The target is 5-formyltetrahydrofolate cyclo-ligase from Gammaproteobacteria.

Target sequence: MNKAEARELISKGFKSLTASSKSYQEKVHLDFIKDHLEKKKFSHVASYMSLPHEVSTEKINKFLTDSKNHLYLPKINSKSNKLEFVLCNKKTKFRKNSLNILEPMSEETIELEKLNAVIVPLRAFNENFQRLGFGGGFYDKTFSGVTEPEFIGLAYEFQFIKKLILEDFDLKLDVVFTDKQLL

Starting nanobody, numbered sequentially along the chain: EVQLQASGGGLVQAGGSLRLSCAASGSISYINSMAWYRQSPGKERELVAKSLFSSKDYADSVKGRFTISNDAAKNTVDLQMNSLKPEDTAVYYCNALIRGAGSRSSDLDDVWGQGTQVTVSS

Predicted starting complex, target first:
């Protein structure tokens, strides 16, 4: 399956989601993230501001701000086409950028190598944990040559495409948690 | 650490059925995939069935007769074996590929359960 076929298939999957399926996903992924961060002793965590056609990070982001963890959210650097990650808390204000994407107004950046984990948005992933992103290549460009953080995918199981054809430069995930994983 | 306990083996007549169960405990969130293997006397251990997310793979010799399934309520991965043949006689082992907890999670290690004997009489 090529990238274009995968994007269409995944779009259909997201359109078919029910409110109960989304609520279940949020609960399961929150539980997995809490357990994983505690076991790995991770405290500096990058996440993303989830869109309707992405796996929701809303409960995870709230957990990270309500706990002893440090939440970082992305800002686009338009000159480099790379992401910067900035510290966020409950008081952080957000503004839409030129791409109509909400970004934190915080200016407190973190060096990428100091992140413990990055929760990476994905359209699909294959059996080698290579991910298909949303077309901009921002995560792939930003983390090229950066190996210190653990890259975490959150997915619905329908986003697994075993034989998805991807390039070597596509960001590889260290772990993927799905909504239907064995407990 | 992930621990695996296999059960459900026994003696059955040809044409019969058995259900094997592999109970997982410990750090289950680190399981990448689960599988059943078998080993007959004088033969090498062979893959019987593998579960990786939504993907289920079977050895050609068991396709249509064996089914791998998950039971999340019991934290088990089961192997339903139907239309058993004397050639299915073996020790059956469950296996998990786990992500490394102390290193990068993408590094995979094997965890094996103790075998359970299946004997199919003619």

Every structure and binding outcome here is computed, not measured.

The first mutant is L52N, in the binder's CDR2, where the leucine rests against the target's F160. It is predicted to bind far more weakly than the starting design, which remains the reference. No reliable pose emerges, so there are no new contacts to inspect. Asparagine is close to leucine in size but polar, and its amide is probably a poor substitute for hydrocarbon beside an aromatic ring.

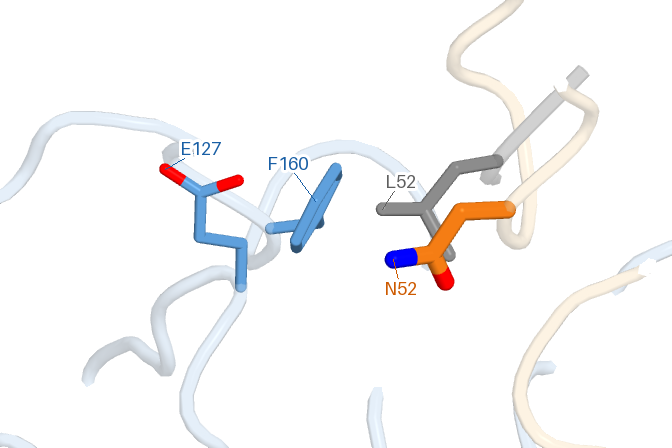
L52N near the target's E127 and F160, with the old side chain gray, the new one orange and target residues blue. Each close-up shows one of several predicted models, with close polar atoms joined by dashes; the description keeps to bonds found in a majority of the models.

L52P+D57N+S105E changes the same leucine, an aspartate salt-bridged to the target's K162, and a CDR3 serine that hydrogen-bonds to the target's K40 and E150 and lies against D174 and V175. The modelled interaction gets much weaker, with no trustworthy pose. Proline restricts the backbone, asparagine lacks the charge for a salt bridge, and glutamate would bring negative charge toward acidic neighbors. Any of these could be responsible.

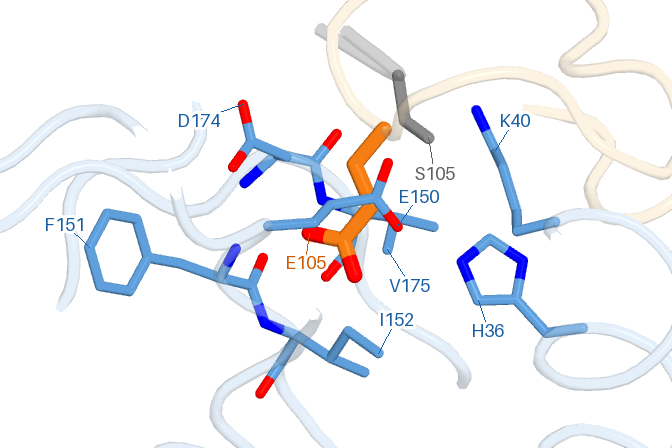
S105E overlaid on the reference pose, near the target's K40, E150, D174 and V175.

In S27Q+L52F+S106M, the binder's S27 starts out hydrogen-bonded to the target's K39, L52 contacts F160, and S106 touches and hydrogen-bonds to D174, partly through the backbone. The combination is expected to reduce affinity sharply, and it cannot be placed with confidence. All three side chains grow, so crowding is plausible, but their effects cannot be separated.

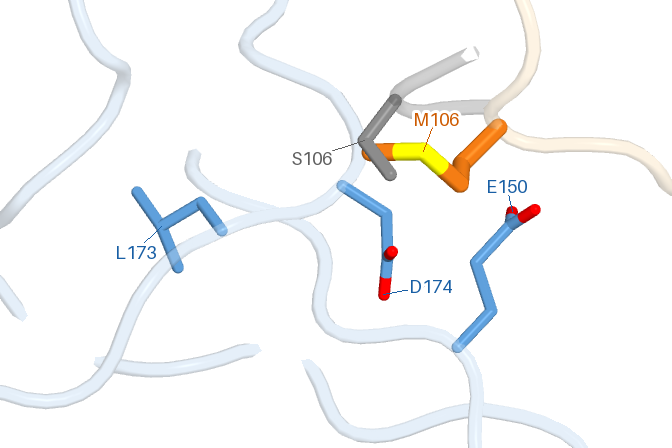
S106M overlaid on the reference pose, with the target's E150, L173 and D174.

Y30R replaces a CDR1 tyrosine that leans on the target's helical H36 and K39 and hydrogen-bonds to H36. The mutation is predicted to be harmful. The arginine finds no stable partner, and the binder's F53 loses touch with the target's E157, although G102 gains a backbone hydrogen bond to K40. A flexible, positive side chain probably suits this lysine-rich helix less well than an aromatic ring does.

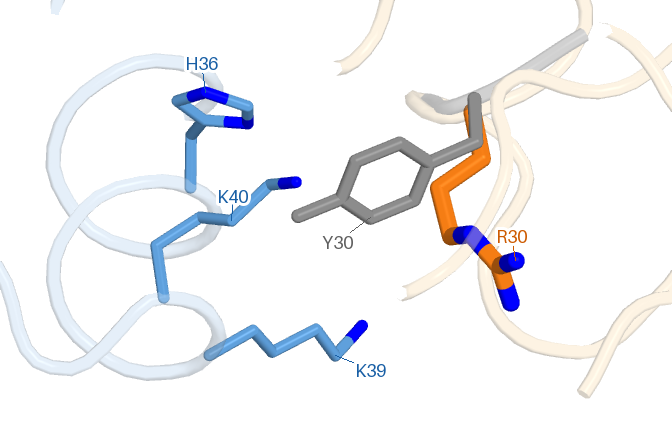
Y30R beside the target's H36, K39 and K40.

G100A adds a methyl group to a CDR3 glycine whose backbone hydrogen-bonds to the target's K40. It is predicted to be harmless, with no clear gain, and is not kept. The alanine loses that bond and only grazes the target's D174. The binder's Y30 trades K39 for F177, L52 reaches E127, and S54 gains a backbone hydrogen bond to E157, so gains and losses may roughly cancel.

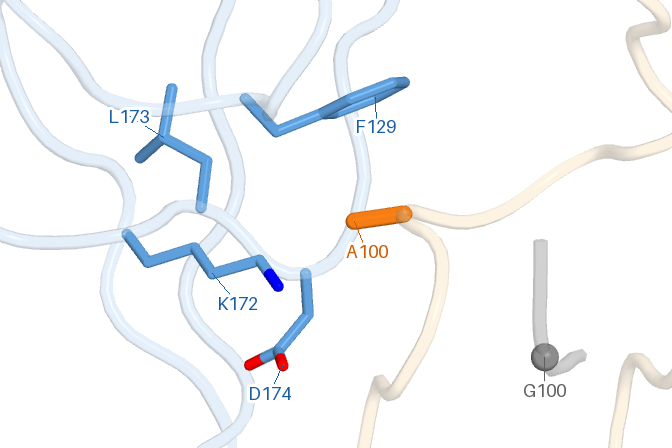
G100A near the target's F129, K172, L173 and D174, with the old binder overlaid on the new pose.

G100S puts serine in place of the same glycine, again starting from the backbone bond to the target's K40. This mutant is predicted to bind more weakly. The serine makes no lasting contact. The binder's R104 settles against the target's F151 and D174, but Y30 leaves K39 and F53 leaves E157. Since alanine also gives up the K40 bond, that loss alone cannot explain the result; the difference may lie in how the surrounding loops adjust.

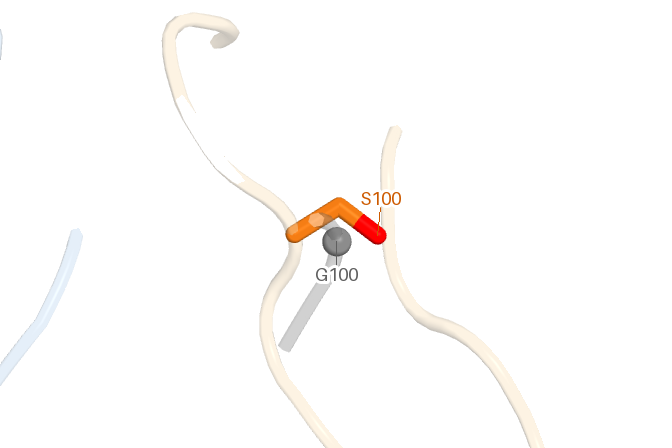
G100S, with no target residue near enough to be drawn.

N32K changes a CDR1 asparagine that just brushes the target's F129. The modelled interaction gets stronger, and this mutant becomes the reference. The lysine lies against F129 and hydrogen-bonds to the backbone of the target's E127. Its shape probably suits both jobs, with a hydrocarbon stem for the ring and an amino tip for the backbone. The rest of CDR1 also resettles: Y30 moves from the target's K39 to F129, S29 meets K40, and I28 forms a backbone hydrogen bond to K39.

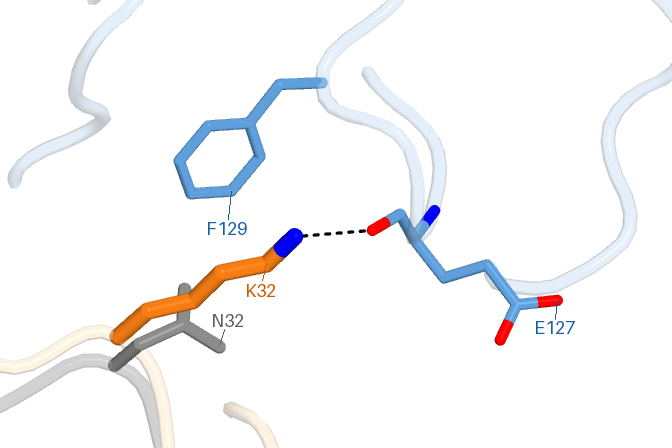
N32K with the target's E127 and F129.

A101Y enlarges a CDR3 alanine that makes only glancing contact with the target's K39 and K40. Predicted binding is about the same, so the reference stands. The tyrosine rests on K39, and the binder's framework residue N70 picks up the target's L182. There is evidently room for a ring, but contact with a flexible lysine may be worth little.

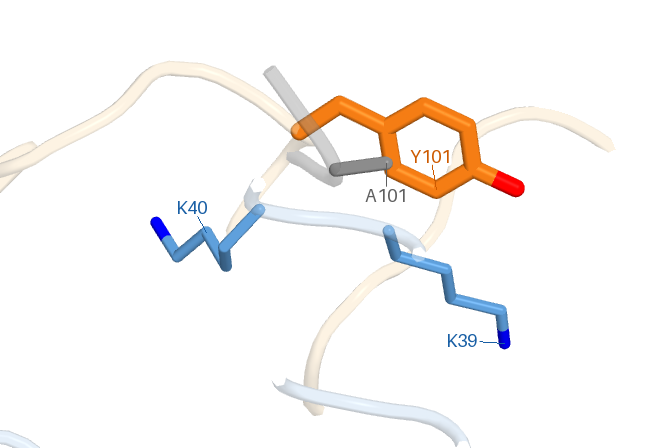
A101Y beside the target's K39 and K40.

S55D places an acid where a CDR2 serine hydrogen-bonds to the target's K162. It is predicted to be harmless but brings no advantage, and is left behind. The aspartate touches K162 and forms a salt bridge with it, while the binder's D57 loses its own bridge to that lysine. The target residue seems simply to exchange partners, a reminder to check what a new contact displaces.

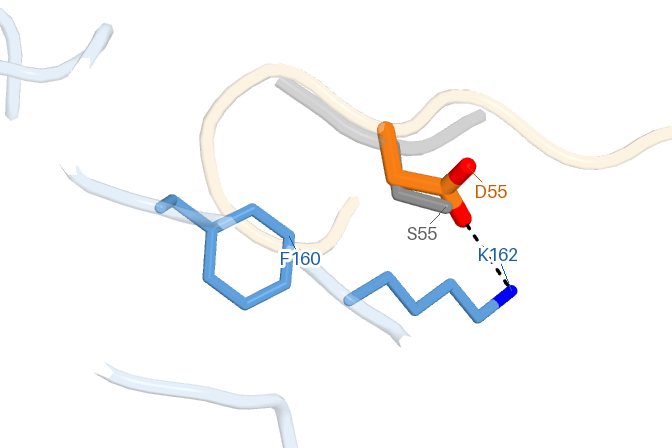
S55D with the target's F160 and K162.

S54V+R99E+A101Y alters three binder residues. In the reference, S54 touches the target's E157, R99 lies against D174 and hydrogen-bonds to its backbone, and A101 skims K39 and K40. The set is predicted to be very harmful. The valine still touches E157, and the tyrosine has no consistent contact. The glutamate forms a salt bridge with the target's K40 but sits near the like-charged E150, and the binder's I28 and S29 lose their hold on K39 and K40. Because A101Y is tolerated alone, suspicion falls on the other two, perhaps especially the charge reversal, though neither is isolated.

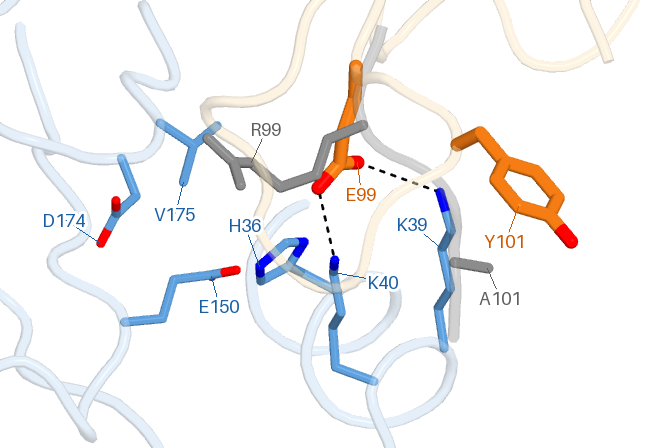
R99E and A101Y near the target's K39, K40, E150 and D174.

Y30L+I31N+G102F acts on CDR1 and CDR3. The binder's Y30 now nestles among the target's F129, V175, V176 and F177 and hydrogen-bonds to the V176 backbone. Its neighbor I31 touches L183 and makes a backbone hydrogen bond to Q181, while G102 hardly reaches K40. The mutant is predicted to bind much more weakly and has no dependable pose. Losing the tyrosine's ring and hydroxyl could be costly, but so could making position 31 polar or putting a bulky residue in place of glycine.

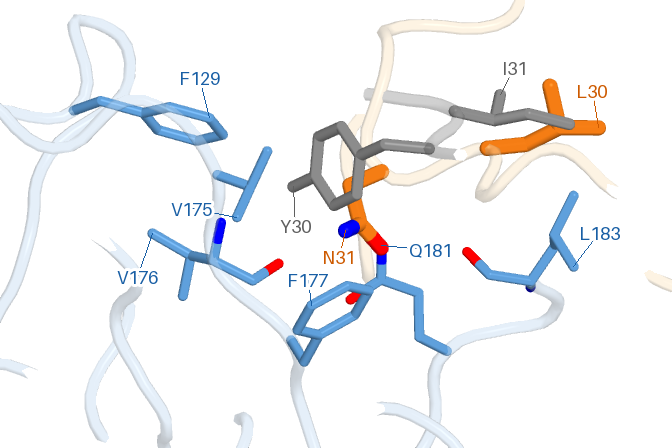
Y30L and I31N overlaid on the reference pose, with the target's F129, V175, V176, F177, Q181 and L183.

Y30L+F53H+S103R removes the same tyrosine, along with a CDR2 phenylalanine seated against the target's F125, F129, F160 and T178, and a serine whose backbone bonds to K40. A large drop in affinity is expected. The binder shifts, and the leucine has no stable contact. The histidine keeps F125 and F160 and hydrogen-bonds to E157, but loses F129 and T178. The arginine reaches the target's F42 and the backbone of E148. These new polar contacts probably cannot repay the lost aromatic packing, although the blame cannot be assigned to one mutation.

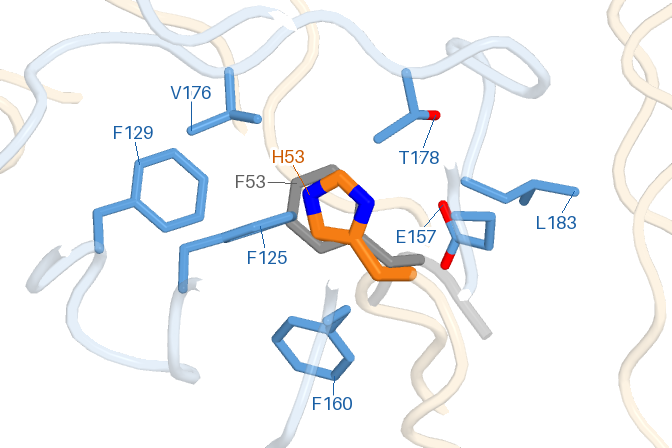
F53H among the target's F125, F129, E157, F160 and T178.

L108Y changes a CDR3 leucine that has no consistent contact with the target. It is expected to enhance affinity, and it joins N32K in the reference. The tyrosine hydrogen-bonds to the backbone of the target's D174, probably thanks to its longer reach and hydroxyl group. The binder's R99 gives up its own bond to that backbone and forms a salt bridge with E150, despite lying near the positive K40, and S54 gains a backbone hydrogen bond to E157. The benefit may come from this whole rearrangement.

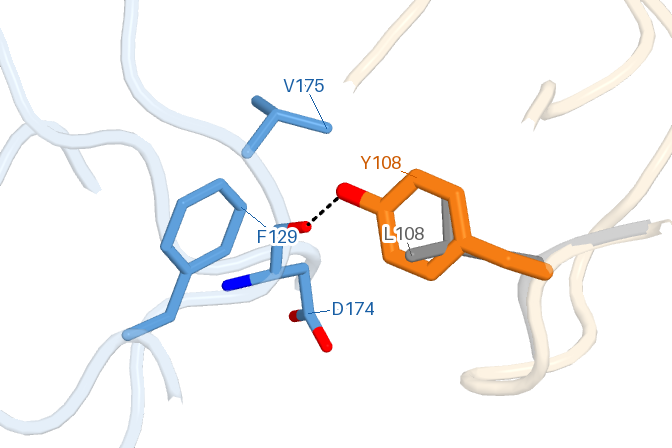
L108Y with the target's F129, D174 and V175.

G100S+A101V+S106H lies entirely in CDR3. At this stage the binder's G100 grazes the target's K40, A101 rests on K39, and S106 only brushes D174. The mutant is predicted to bind more tightly, and all three mutations are carried forward. The histidine fits against the target's T147, F151 and D174, hydrogen-bonding to D174 and the T147 backbone. The valine keeps K39 and adds a backbone hydrogen bond to K40, while the serine still scarcely touches K40. Elsewhere, the binder's M34 and N70 meet L183, and I28 loses its bond to K39. Histidine, a ring that can also hydrogen-bond, is an appealing explanation, but it is not tested alone. G100S, predicted to be harmful by itself earlier, may just be tolerated in this setting.

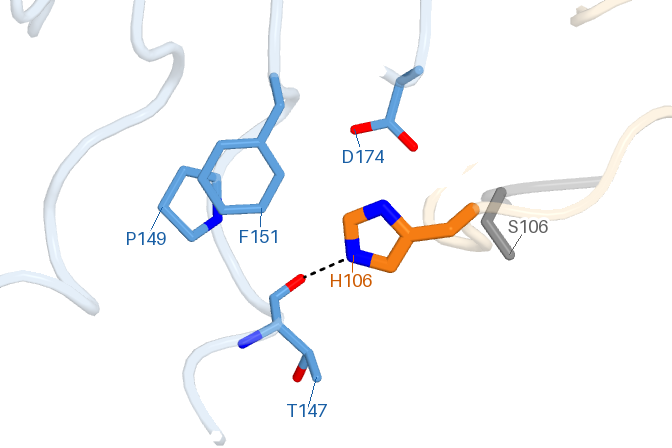
S106H with the target's T147, P149, F151 and D174.

S29R lengthens a CDR1 serine that sits against the target's K40. The modelled interaction gets far weaker. The arginine forms a salt bridge with the target's D31 and touches its F32, but the pose shifts. The binder's Y30 now hydrogen-bonds to H36 and loses F129, V175 and the V176 backbone, while R99 regains the D174 backbone. A long, positive side chain probably cannot stay beside K40, and the new salt bridge appears to be poor compensation for unseating the tyrosine.

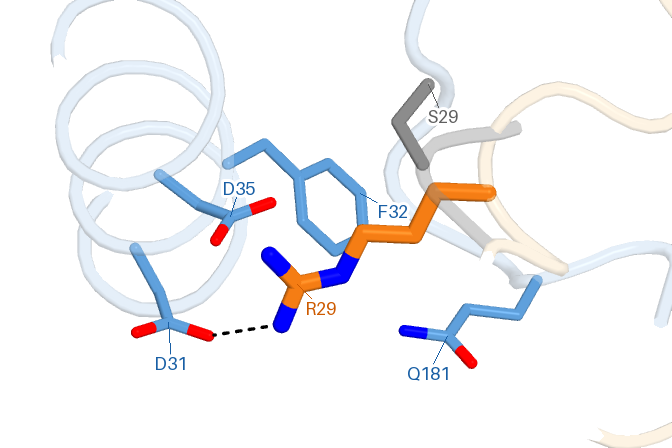
S29R near the target's D31, F32, D35 and Q181, with the old binder overlaid on the new pose.

L52W puts a large aromatic group in place of the leucine, which now contacts the target's E127 and F160. It is predicted to be harmful. The tryptophan keeps E127 and reaches K162 but loses F160, and the binder's S54 no longer rests on E157. The side chain is probably too large to sit where leucine does, so hydrophobicity alone seems insufficient.

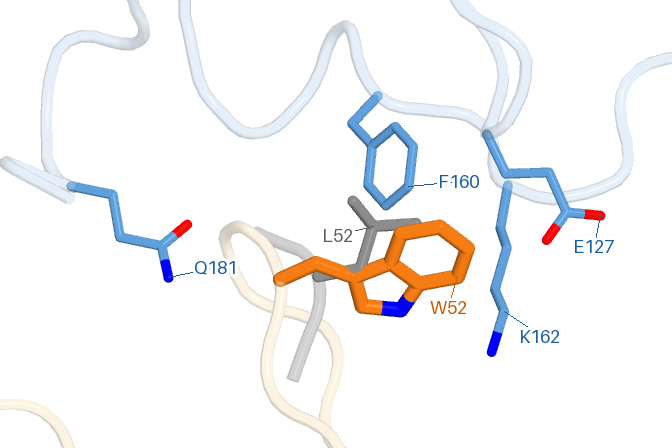
L52W near the target's E127, F160 and K162.

L52N is then made in the current reference, replacing the leucine that touches the target's E127 and F160. As in the starting design, it is expected to reduce affinity greatly, and no reliable pose is found. The gains elsewhere do not rescue it, which supports the inference that this position needs a nonpolar side chain of moderate size.

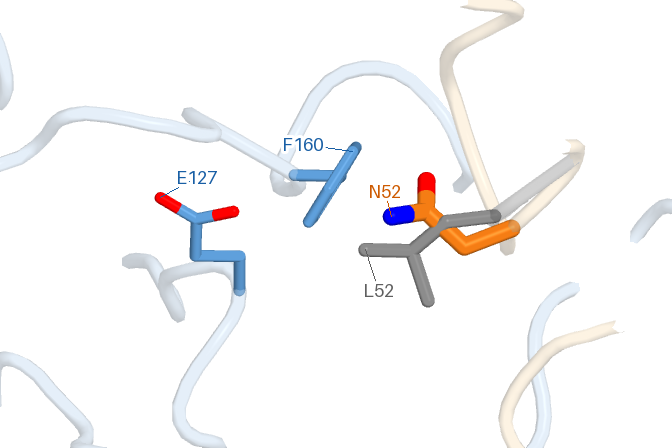
L52N overlaid on the reference pose, with the target's E127 and F160.

The best design overall is N32K+G100S+A101V+S106H+L108Y. It is predicted to bind far more tightly than the starting nanobody, and its interface is modelled with confidence.

Final sequence: EVQLQASGGGLVQAGGSLRLSCAASGSISYIKSMAWYRQSPGKERELVAKSLFSSKDYADSVKGRFTISNDAAKNTVDLQMNSLKPEDTAVYYCNALIRSVGSRSHDYDDVWGQGTQVTVSS

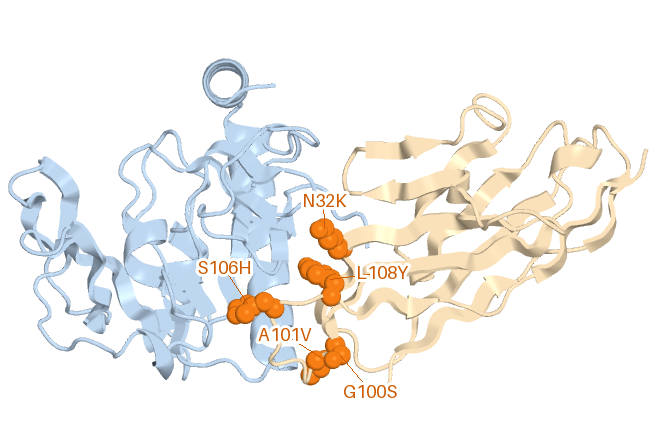
The whole final complex, with the target pale blue, the binder pale orange and side chains that differ from the start as orange spheres.

The predictions favor a binder that covers the target's aromatic surface with well-fitted side chains. Tyrosine at binder position 30 lies on F129 and the V175 to F177 strand, phenylalanine at 53 meets F125, F129, F160 and T178, and leucine at 52 touches F160 and E127. Single mutations support the choices at 30 and 52, whereas the case for 53 rests on its contacts and one combined mutant.

Around this core, the models favor side chains long enough to hydrogen-bond to the target's backbone: lysine at 32 for E127, tyrosine at 108 for D174 and, less certainly, histidine at 106 for T147. The binder's R99 and D57 supply salt bridges to the target's E150 and K162, and the CDR3 backbone at 101 and 103 holds K40.

The predictions argue against arginine at binder positions 29 or 30, a polar or oversized residue at 52, and possibly an acid at 99. A second acid for the target's K162, or a large ring against K39, brings no computed gain. New contacts appear worthwhile mainly when the aromatic core stays in place.